# Nanobody substitutions against a PIN family toxin component

The target is a putative toxin-antitoxin system toxin component, PIN family, from Poribacteria bacterium.

Target sequence, possibly one domain of the protein: MNEPEQRQQIYRATLDTNVFVRAIIQTDNLANELIRLWRNKYFVLVLPKMVVEELQDVVSRRSFIRKYQYPLTRATHLIDEINQRATIVEIQSSFEFCRDVSDNPLVDCAIQEKVHFLVSYDKDLLDDPELNRNLFEYGVEIIDPLVFLEKLRDAEINTYASNINID

Starting nanobody, numbered sequentially along the chain: QVKLQESGGGLVQPGESLTLSCAVSVRDFWLYIMGWYRQAPGKQREMVASITIFGFTDYLDSVKGRFTVSRDNTKNTVKLQMNSLKPEDTAIYYCNANSLSDDDSEDYWGQGTQVTVSS

A model of the two together, with the target as the first chain:
């Protein structure tokens, strides 16, 4: 079929805590652009509850606030938005694929919720060939935030091209 | 490495229009958030308009409805359409580029172009 992409499904993604942390500590970076794209419904954000709890814990630490000098209101506003608008799930089973056990909820969520992408800055996730092979069997790709931005750009271009060519 | 050159400034009467243009010399222009800033004598530089890689715009409150920022990723240009100009819009206008890549977090600035709105 020559035009299967005319009704391309919106991407579903699980974002690692480190993406949100970067969006909070700096205002004009790649992570902030991804948050803006999420706010404008360019993709569906799916998170395990434990990632939201981890985020809250990290950005509330006084030492962390002192180190990065961000207003706490920026952090609380983002967390409130996530709680109100993201798809937050409880993990029902564990595959135990991660070298670091603390990362398993992120991976388990991505598989359970059938996301397209697991997005992280963490090289231990990105560069783990066995983990990546396991997730590939479930249709999940582990990618960094820049690659995810490129996927979203490409999806937008394809949607625009399809709209122009609608007969 | 990244070079920005503004053009289109000048002297105009209140109520007139100007179009500023910024030519950007860079390879992956689509990865840059672009902005227009202005600085009047004795004042701090302030953001006037910004446009993200997906075309989301933001404006200084005092210029909303009068100014429009746009970008052309095929020509590596950013434009600021300034309508209904007022004397308080008199300033040097600067083009700004900010890379979204974590490897290049530097802001880049043009040399500025003067806009003068006579009283």
């Amino acid at each position: 079929m020559n035009e299967p992409e005319q009704r391309q499904q919106i991407y579903r993604a699980t974002l690692d805590t480190n993406v949100f942390v970067r969006a909070i500590i700096q205002t004009d970076n790649l992570a902030n652009e991804l948050i803006r794209l999420w706010r404008n419904k360019y993709f569906v954000l799916v998170l395990p509850k434990m990632v939201v709890e981890e985020l809250q814990d990290v950005v509330s630490r006084r030492s962390f606030i002192r180190k990065y000098q961000y207003p706490l209101t920026r952090a609380t506003h983002l967390i409130d938005e996530i709680n109100q608008r993201a798809t937050i799930v409880e993990i029902q089973s564990s595959f135990e694929f991660c070298r670091d056990v603390s990362d398993n909820p992120l991976v388990d969520c991505a598989i359970q919720e059938k996301v397209h992408f697991l997005v992280s800055y963490d090289k231990d996730l990105l560069d783990d060939p066995e983990l990546n092979r396991n997730l590939f069997e479930y249709g999940v790709e582990i990618i960094d935030p820049l690659v995810f931005l490129e996927k979203l750009r490409d999806a937008e271009i394809n949607t625009y091209a399809s709209n122009i060519n609608i007969d | 490495q990244v070079k920005l050159q503004e053009s289109g400034g000048g002297l105009v009467q209140p109520g007139e229009s100007l179009t500023l243009s910024c030519a950007v010399s860079v390879r992956d222009f689509w990865l840059y958030i672009m902005g227009w800033y202005r600085q009047a004598p004795g004042k701090q530089r302030e953001m006037v308009a910004s446009i993200t890689i997906f075309g989301f715009t933001d404006y200084l409150d005092s210029v909303k409805g009068r100014f429009t920022v746009s970008r052309d990723n095929t020509k590596n240009t950013v434009k600021l359409q300034m309508n209904s100009l007022k004397p308080e819009d008199t300033a040097i206008y600067y083009c700004n580029a900010n890379s979204l890549s974590d490897d290049d977090s530097e802001d880049y600035w043009g040399q500025g172009t003067q806009v003068t709105v006579s009283s």

All structures and outcomes here come from computational prediction, and none has been measured.

## p.Leu31Asp + p.Phe54Ile + p.Asn98Ser + p.Asp102Glu

What is the predicted verdict on these four substitutions? Detrimental, compared with the parent sequence, meaning the best design so far.

In the parent, CDR1's Leu31 rests on target Leu146, and CDR2's Phe54 lies against target Leu37, Tyr42, Leu152, Arg153 and Glu156. In CDR3, Asn98 grazes target Asp28 and Asp102 forms a salt bridge with target Arg22. The mutant cannot be placed reliably. Adding charge beside a leucine and removing an aromatic ring are both plausible causes.

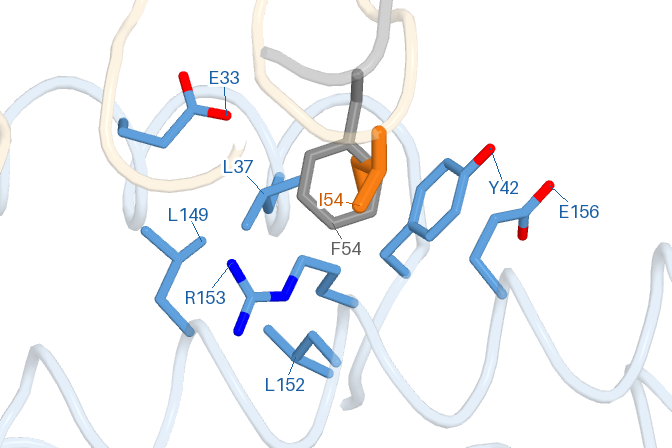
Close-up of p.Phe54Ile near target Leu37, Tyr42 and Leu152, with the old side chain gray, the new one orange and target residues blue. Each close-up shows one of several predicted models, with close polar atoms joined by dashes; only those that persist from model to model count as bonds in the text.

## p.Thr52His + p.Phe56Gln + p.Leu100Asn + p.Asp102Gly

What should this combination do to target engagement? Probably weaken it.

In CDR2, the parent's Thr52 meets target Glu33 and Arg36, while Phe56 covers target Arg36, Leu37, Asn40 and Tyr42. CDR3's Leu100 sits against target Asn29, Leu30 and Glu33. Two hydrophobic side chains turn polar and Asp102's charge disappears, so several things could explain why no dependable pose emerges.

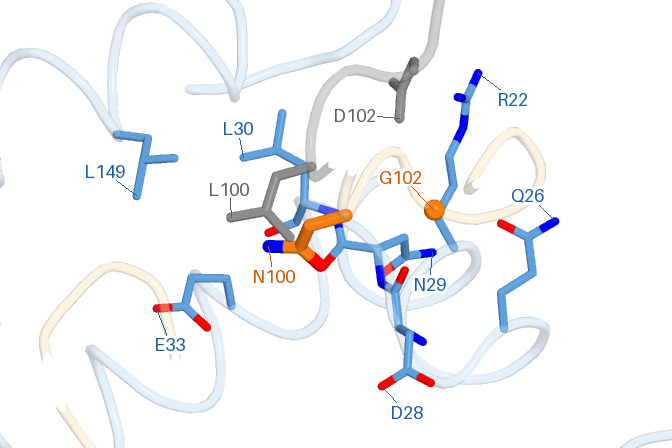
p.Leu100Asn + p.Asp102Gly, laid onto the parent's pose, near target Arg22, Asn29, Leu30 and Glu33.

## p.Trp30Tyr + p.Leu100Pro

Is p.Trp30Tyr + p.Leu100Pro predicted to be better, worse or a tie? Worse.

The parent's Trp30, in CDR1, spreads over Leu149, Glu150 and Arg153 of a target helix. Tyrosine offers a smaller ring, while proline at 100 shortens the side chain and constrains CDR3. Either could leave the mutant's position uncertain.

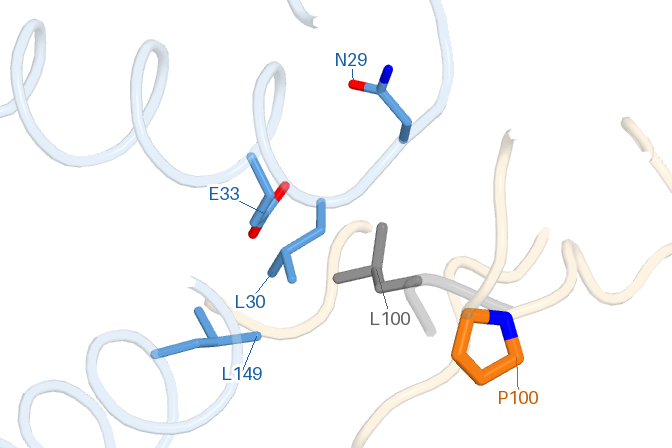
p.Leu100Pro, laid onto the parent's pose, beside target Asn29, Leu30 and Glu33.

## p.Trp30Glu + p.Ile33Asn + p.Phe56Leu + p.Leu100Tyr

Are these substitutions harmful or helpful? Harmful, according to the prediction.

The mutant finds no convincing pose. Glutamate replaces Trp30's broad ring with a negative charge near target Glu150, position 56 loses its ring, and position 100 gains one. The binder's Ile33, in CDR1, has no consistent target contact to lose. No single cause can be separated out.

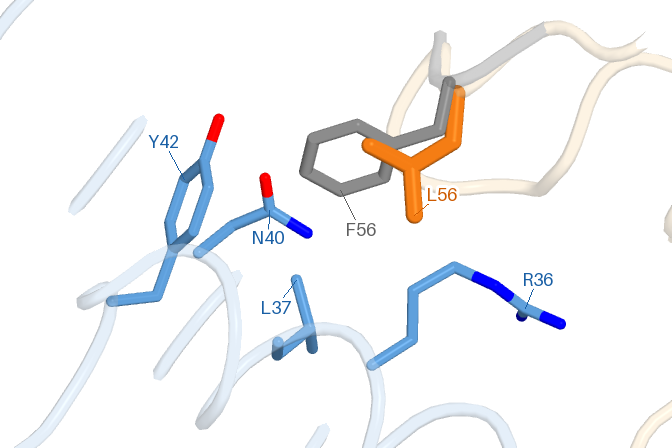
p.Phe56Leu, laid onto the parent's pose, near target Arg36, Leu37, Asn40 and Tyr42.

## p.Phe56Leu + p.Leu100Phe

Is binding preserved in the p.Phe56Leu + p.Leu100Phe mutant? No, it is predicted to fall.

Both binder positions stay hydrophobic, yet the docking becomes unreliable. Shape may therefore matter, whether in the flat ring over target Arg36 and Leu37 or in the branched chain beside target Leu30.

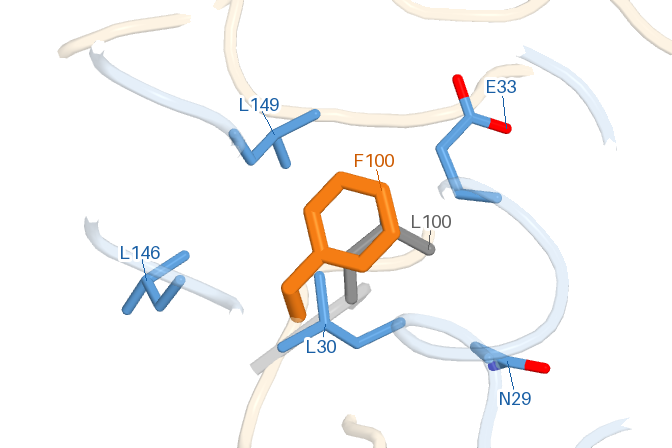
p.Leu100Phe near target Asn29, Leu30 and Glu33.

## p.Phe54Val

Does p.Phe54Val favour binding or disfavour it? It disfavours it, in the model.

This substitution alone is enough to unsettle the pose. Valine is hydrophobic, but probably too short to span target Leu37, Tyr42 and Leu152 as the parent's ring does.

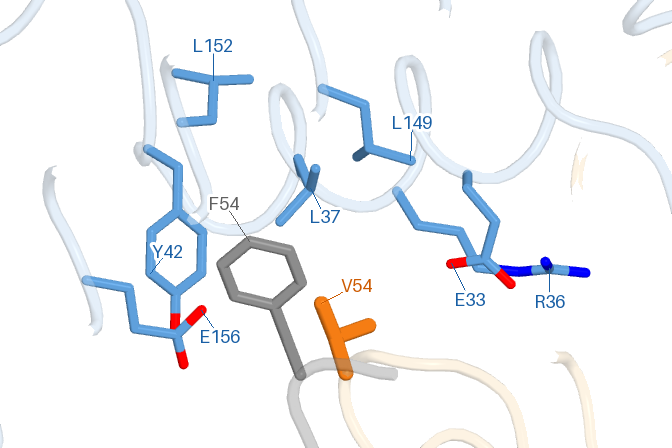
p.Phe54Val among target Leu37, Tyr42, Leu149 and Leu152.

## p.Phe54Ser

How is p.Phe54Ser judged? Detrimental, by prediction.

Serine gives up both size and hydrophobicity, and again there is no trustworthy pose. Together with the valine result, this suggests that the target's leucine-rich patch needs a large nonpolar surface from binder position 54.

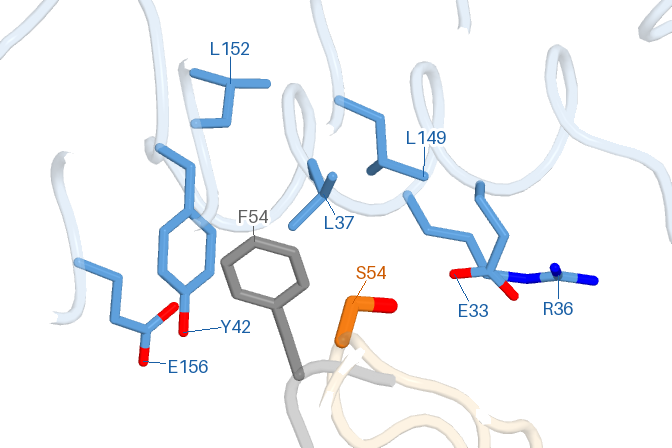
p.Phe54Ser among target Leu37, Tyr42, Leu149 and Leu152.

## p.Thr52Ser

What is the expected consequence of p.Thr52Ser for engagement? Probably a stronger hold on the target.

The parent's Thr52 leans against target Glu33 and Arg36, whereas Ser52 forms a hydrogen bond with Glu33. Both residues carry a hydroxyl, so shedding the methyl group may let it approach the carboxylate at a better angle. This mutant becomes the parent sequence.

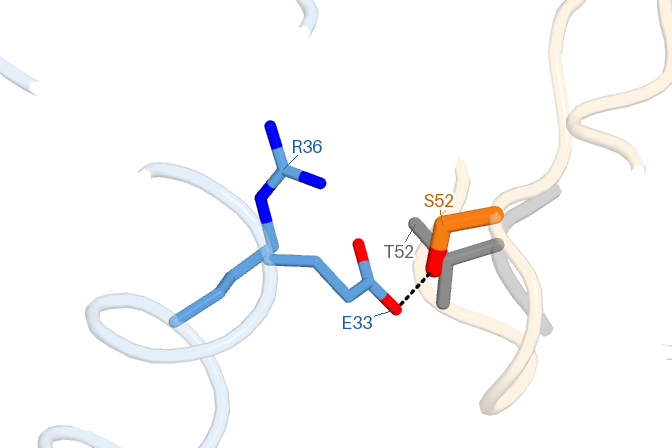
p.Thr52Ser beside target Glu33 and Arg36.

## p.Phe56Asn

Does p.Phe56Asn come out better, worse or level? Worse, as modelled.

The parent's Phe56 lies across target Arg36, Leu37 and Asn40. Asparagine could hydrogen-bond with the polar members of that group, but no firm pose appears. Covering the leucine and the arginine's long side chain seems to matter more.

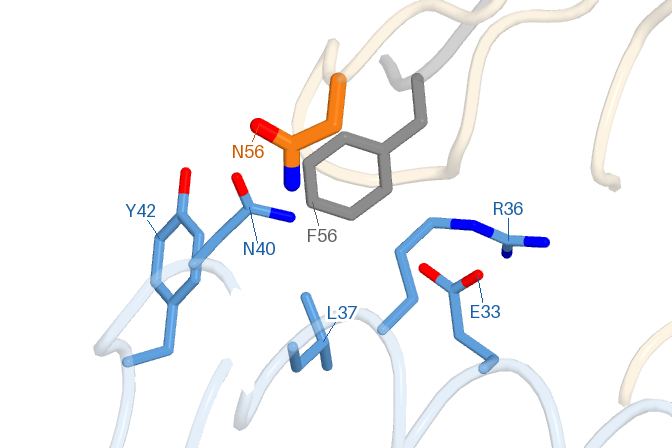
p.Phe56Asn near target Arg36, Leu37 and Asn40.

## p.Leu100Phe

Does p.Leu100Phe harm or help? It is predicted to do considerable harm.

Leu100 fits against target Asn29 and Glu33 in this parent, and phenylalanine leaves the complex unresolved. The rigid ring may be the wrong shape here. Since asparagine, proline and tyrosine also appear in losing mutants, leucine's particular fit looks important.

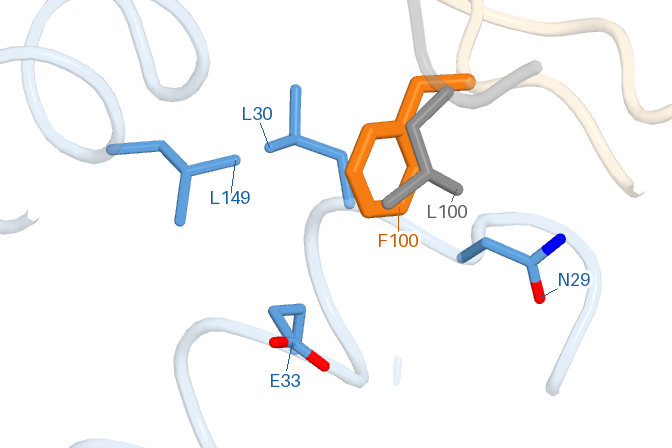
p.Leu100Phe beside target Asn29, Leu30 and Glu33.

## p.Ser52Arg + p.Phe54Leu + p.Leu100Phe + p.Asp103Thr

Does binding survive these four substitutions? Predicted binding is greatly reduced.

The mutant lacks a credible pose, and p.Leu100Phe is already damaging alone. It also removes the Ser52 hydroxyl that bonds to target Glu33, the Phe54 ring, and the charge of CDR3's Asp103, which brushes target Arg22. Any benefit from placing arginine near Glu33 cannot be seen.

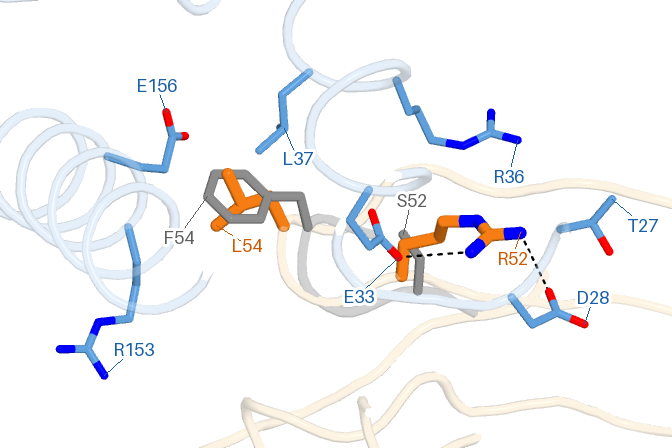
p.Ser52Arg + p.Phe54Leu near target Glu33, Arg36, Leu37 and Arg153.

## p.Ser52Ile + p.Phe54Leu

Is binding favoured or disfavoured by p.Ser52Ile + p.Phe54Leu? Strongly disfavoured, the prediction says.

Even with Leu100 intact, the binder has no settled placement. Isoleucine cannot reproduce serine's hydrogen bond to target Glu33, and leucine may underfill the space between target Leu37 and Leu152. Their shares of the loss are unknown.

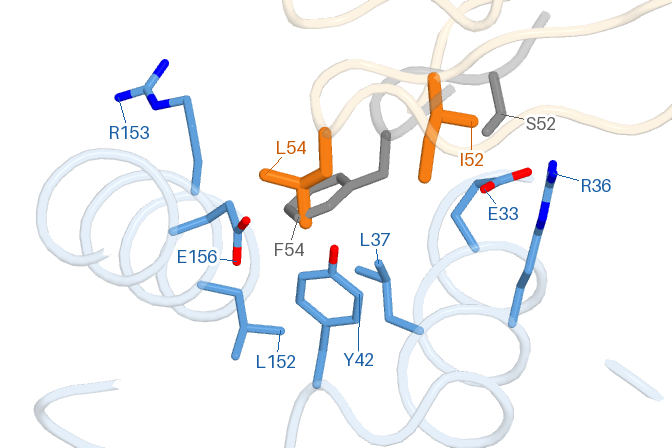
p.Ser52Ile + p.Phe54Leu near target Glu33, Leu37, Tyr42 and Leu152.

## p.Ile53Glu

What verdict does p.Ile53Glu receive? Highly detrimental, as computed.

The parent's Ile53, in CDR2, touches target Glu33 and Leu149, and its backbone hydrogen-bonds to Glu33. Glutamate would put a negative charge between another acid and a hydrophobic residue. Repulsion and the cost of burying charge could explain the absence of a reliable pose.

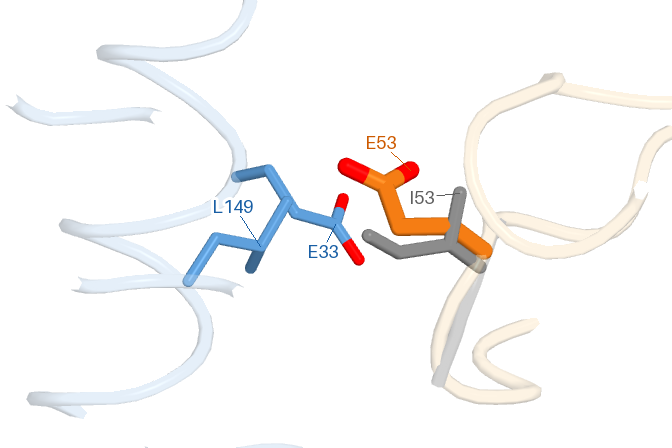
p.Ile53Glu, laid onto the parent's pose, beside target Glu33 and Leu149.

## p.Leu31Phe + p.Ile53Leu + p.Phe54Asn + p.Ser101Gly

How is engagement expected to respond to this set? It probably becomes much weaker.

The parent's Leu31 only skims target Leu146 and Leu149, and CDR3's Ser101 skims Leu146. Ile53 and Phe54 are more closely involved, and the mutant has no well-defined pose. Given the other results at 54, asparagine is a likely contributor, though it is not tested alone.

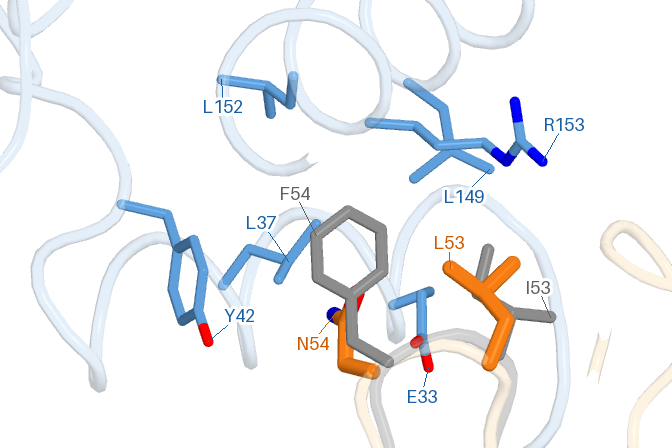
p.Ile53Leu + p.Phe54Asn, laid onto the parent's pose, near target Glu33, Leu37 and Leu149.

## p.Ser101Arg

Better, worse or a tie for p.Ser101Arg? Better, in the prediction.

Like serine, arginine makes only glancing contact with target Leu146, so the contacts do not explain the gain. Arg101 is carried into the parent sequence.

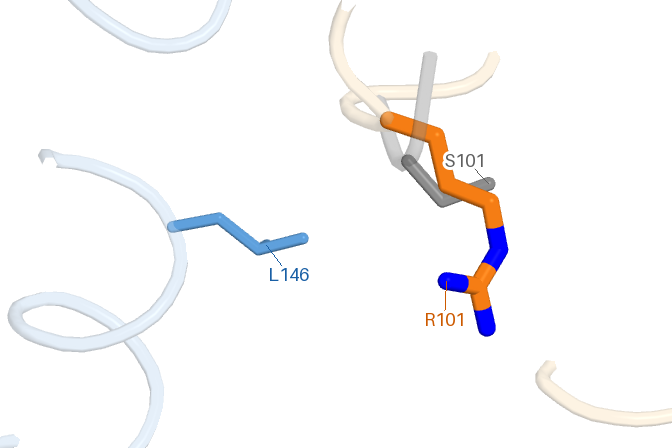
p.Ser101Arg near target Leu146.

## p.Ile53Pro + p.Asn98Val

Is p.Ile53Pro + p.Asn98Val harmful or helpful? Very helpful, on the computed evidence.

Pro53 keeps isoleucine's contact with target Glu33 but not with Leu149. Neighbouring Phe54 now meets both, adds a backbone hydrogen bond to Glu33, and leaves target Tyr42 and Glu156. Proline may hold CDR2 in a shape that seats the ring better.

Binder position 98 makes no steady target contact before or after, but valine could act indirectly, so credit belongs to the pair. Both enter the parent sequence.

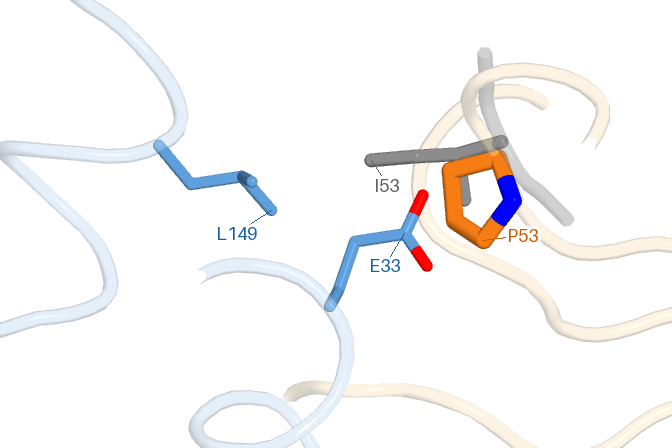
p.Ile53Pro beside target Glu33 and Leu149.

## p.Pro53Ile + p.Gly55Ser + p.Arg101Glu + p.Asp102Tyr

Is binding maintained in this mutant? No, it is predicted to drop sharply.

Ile53 regains target Leu149 and its backbone bond to Glu33. Phe54 loses both partners, including its own hydrogen bond, and returns to target Tyr42 and Glu156, while Phe56 also reaches Tyr42. This reversal, with Val98 still present, supports a role for proline in positioning CDR2.

The other substitutions may also cost something. Ser55 brushes target Asn2, where glycine has no steady contact. Glu101 reverses a charge while still grazing target Leu146, and Tyr102 loses aspartate's faint contacts with target Arg22 and Tyr121.

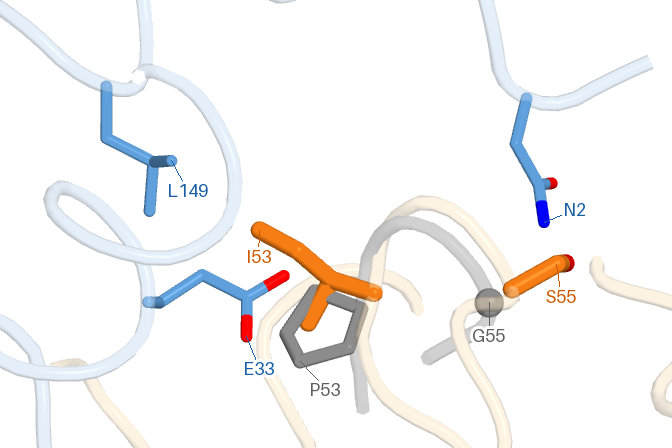
p.Pro53Ile + p.Gly55Ser near target Asn2, Glu33 and Leu149.

## p.Ser99Asp + p.Asp103Gly + p.Ser105Gly + p.Glu106Ile

Do these CDR3 substitutions favour binding or disfavour it? They favour it, as modelled.

None of the four positions steadily touches the target in the parent, and afterwards only Gly103 grazes target Gln26. The main gains are nearby: Leu100 adds contact with target Asp28 and a backbone-to-backbone hydrogen bond with target Leu30, while Arg101 settles against Leu30. The glycines may let the loop bend closer, but no substitution is isolated. All four are kept.

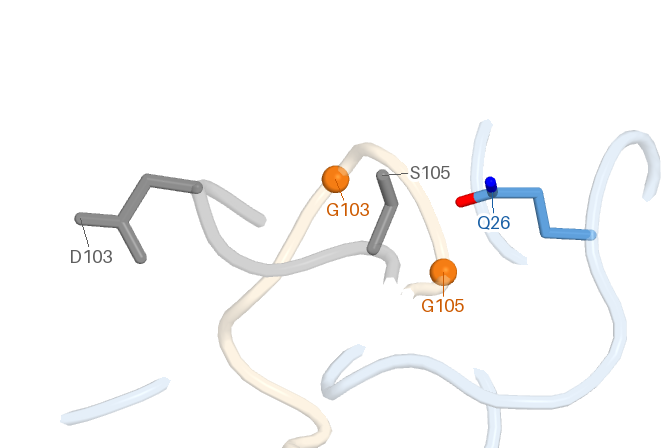
p.Asp103Gly + p.Ser105Gly near target Gln26, with the old binder laid onto the new pose.

## The resulting design

Which design is best overall? The last mutant, which has a confidently modelled interface and is predicted to be far better than the start. It carries p.Thr52Ser + p.Ile53Pro + p.Asn98Val + p.Ser99Asp + p.Ser101Arg + p.Asp103Gly + p.Ser105Gly + p.Glu106Ile.

Final sequence: QVKLQESGGGLVQPGESLTLSCAVSVRDFWLYIMGWYRQAPGKQREMVASISPFGFTDYLDSVKGRFTVSRDNTKNTVKLQMNSLKPEDTAIYYCNAVDLRDGDGIDYWGQGTQVTVSS

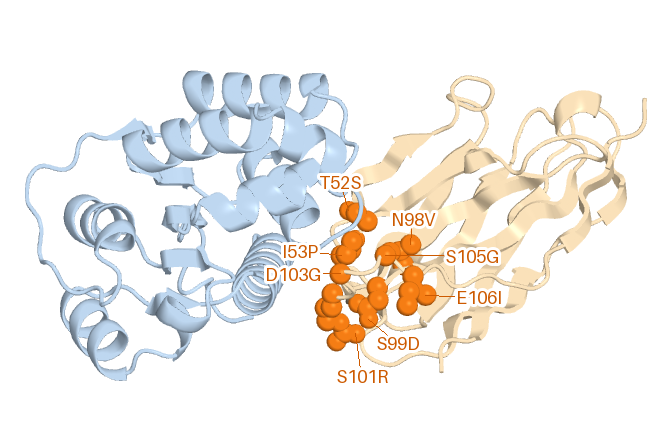
The whole final complex, with the target pale blue, the binder pale orange and side chains that differ from the start as orange spheres.

## What the target wants

What do the predictions favour? In CDR2, they favour aromatic rings at 54, against target Leu37, Leu149, Leu152 and Arg153, and at 56, across target Arg36, Leu37 and Asn40. Target Glu33 is central, accepting hydrogen bonds from the small Ser52 side chain and the Phe54 backbone. Proline at 53, introduced with Val98, appears to support that arrangement.

In CDR3, they favour leucine at 100, along target Asp28 to Leu30 and Glu33, with arginine at 101 and perhaps flexibility further along the loop. In CDR1, Trp30 covers target Leu149, Glu150 and Arg153, Leu31 meets target Leu146, and Ile33 meets target Asp28, though none is tested alone.

The predictions argue most clearly against small side chains at binder position 54, asparagine at 56, glutamate at 53 and phenylalanine at 100. Bulky residues at 52 also look unfavourable, although they appear only alongside other substitutions.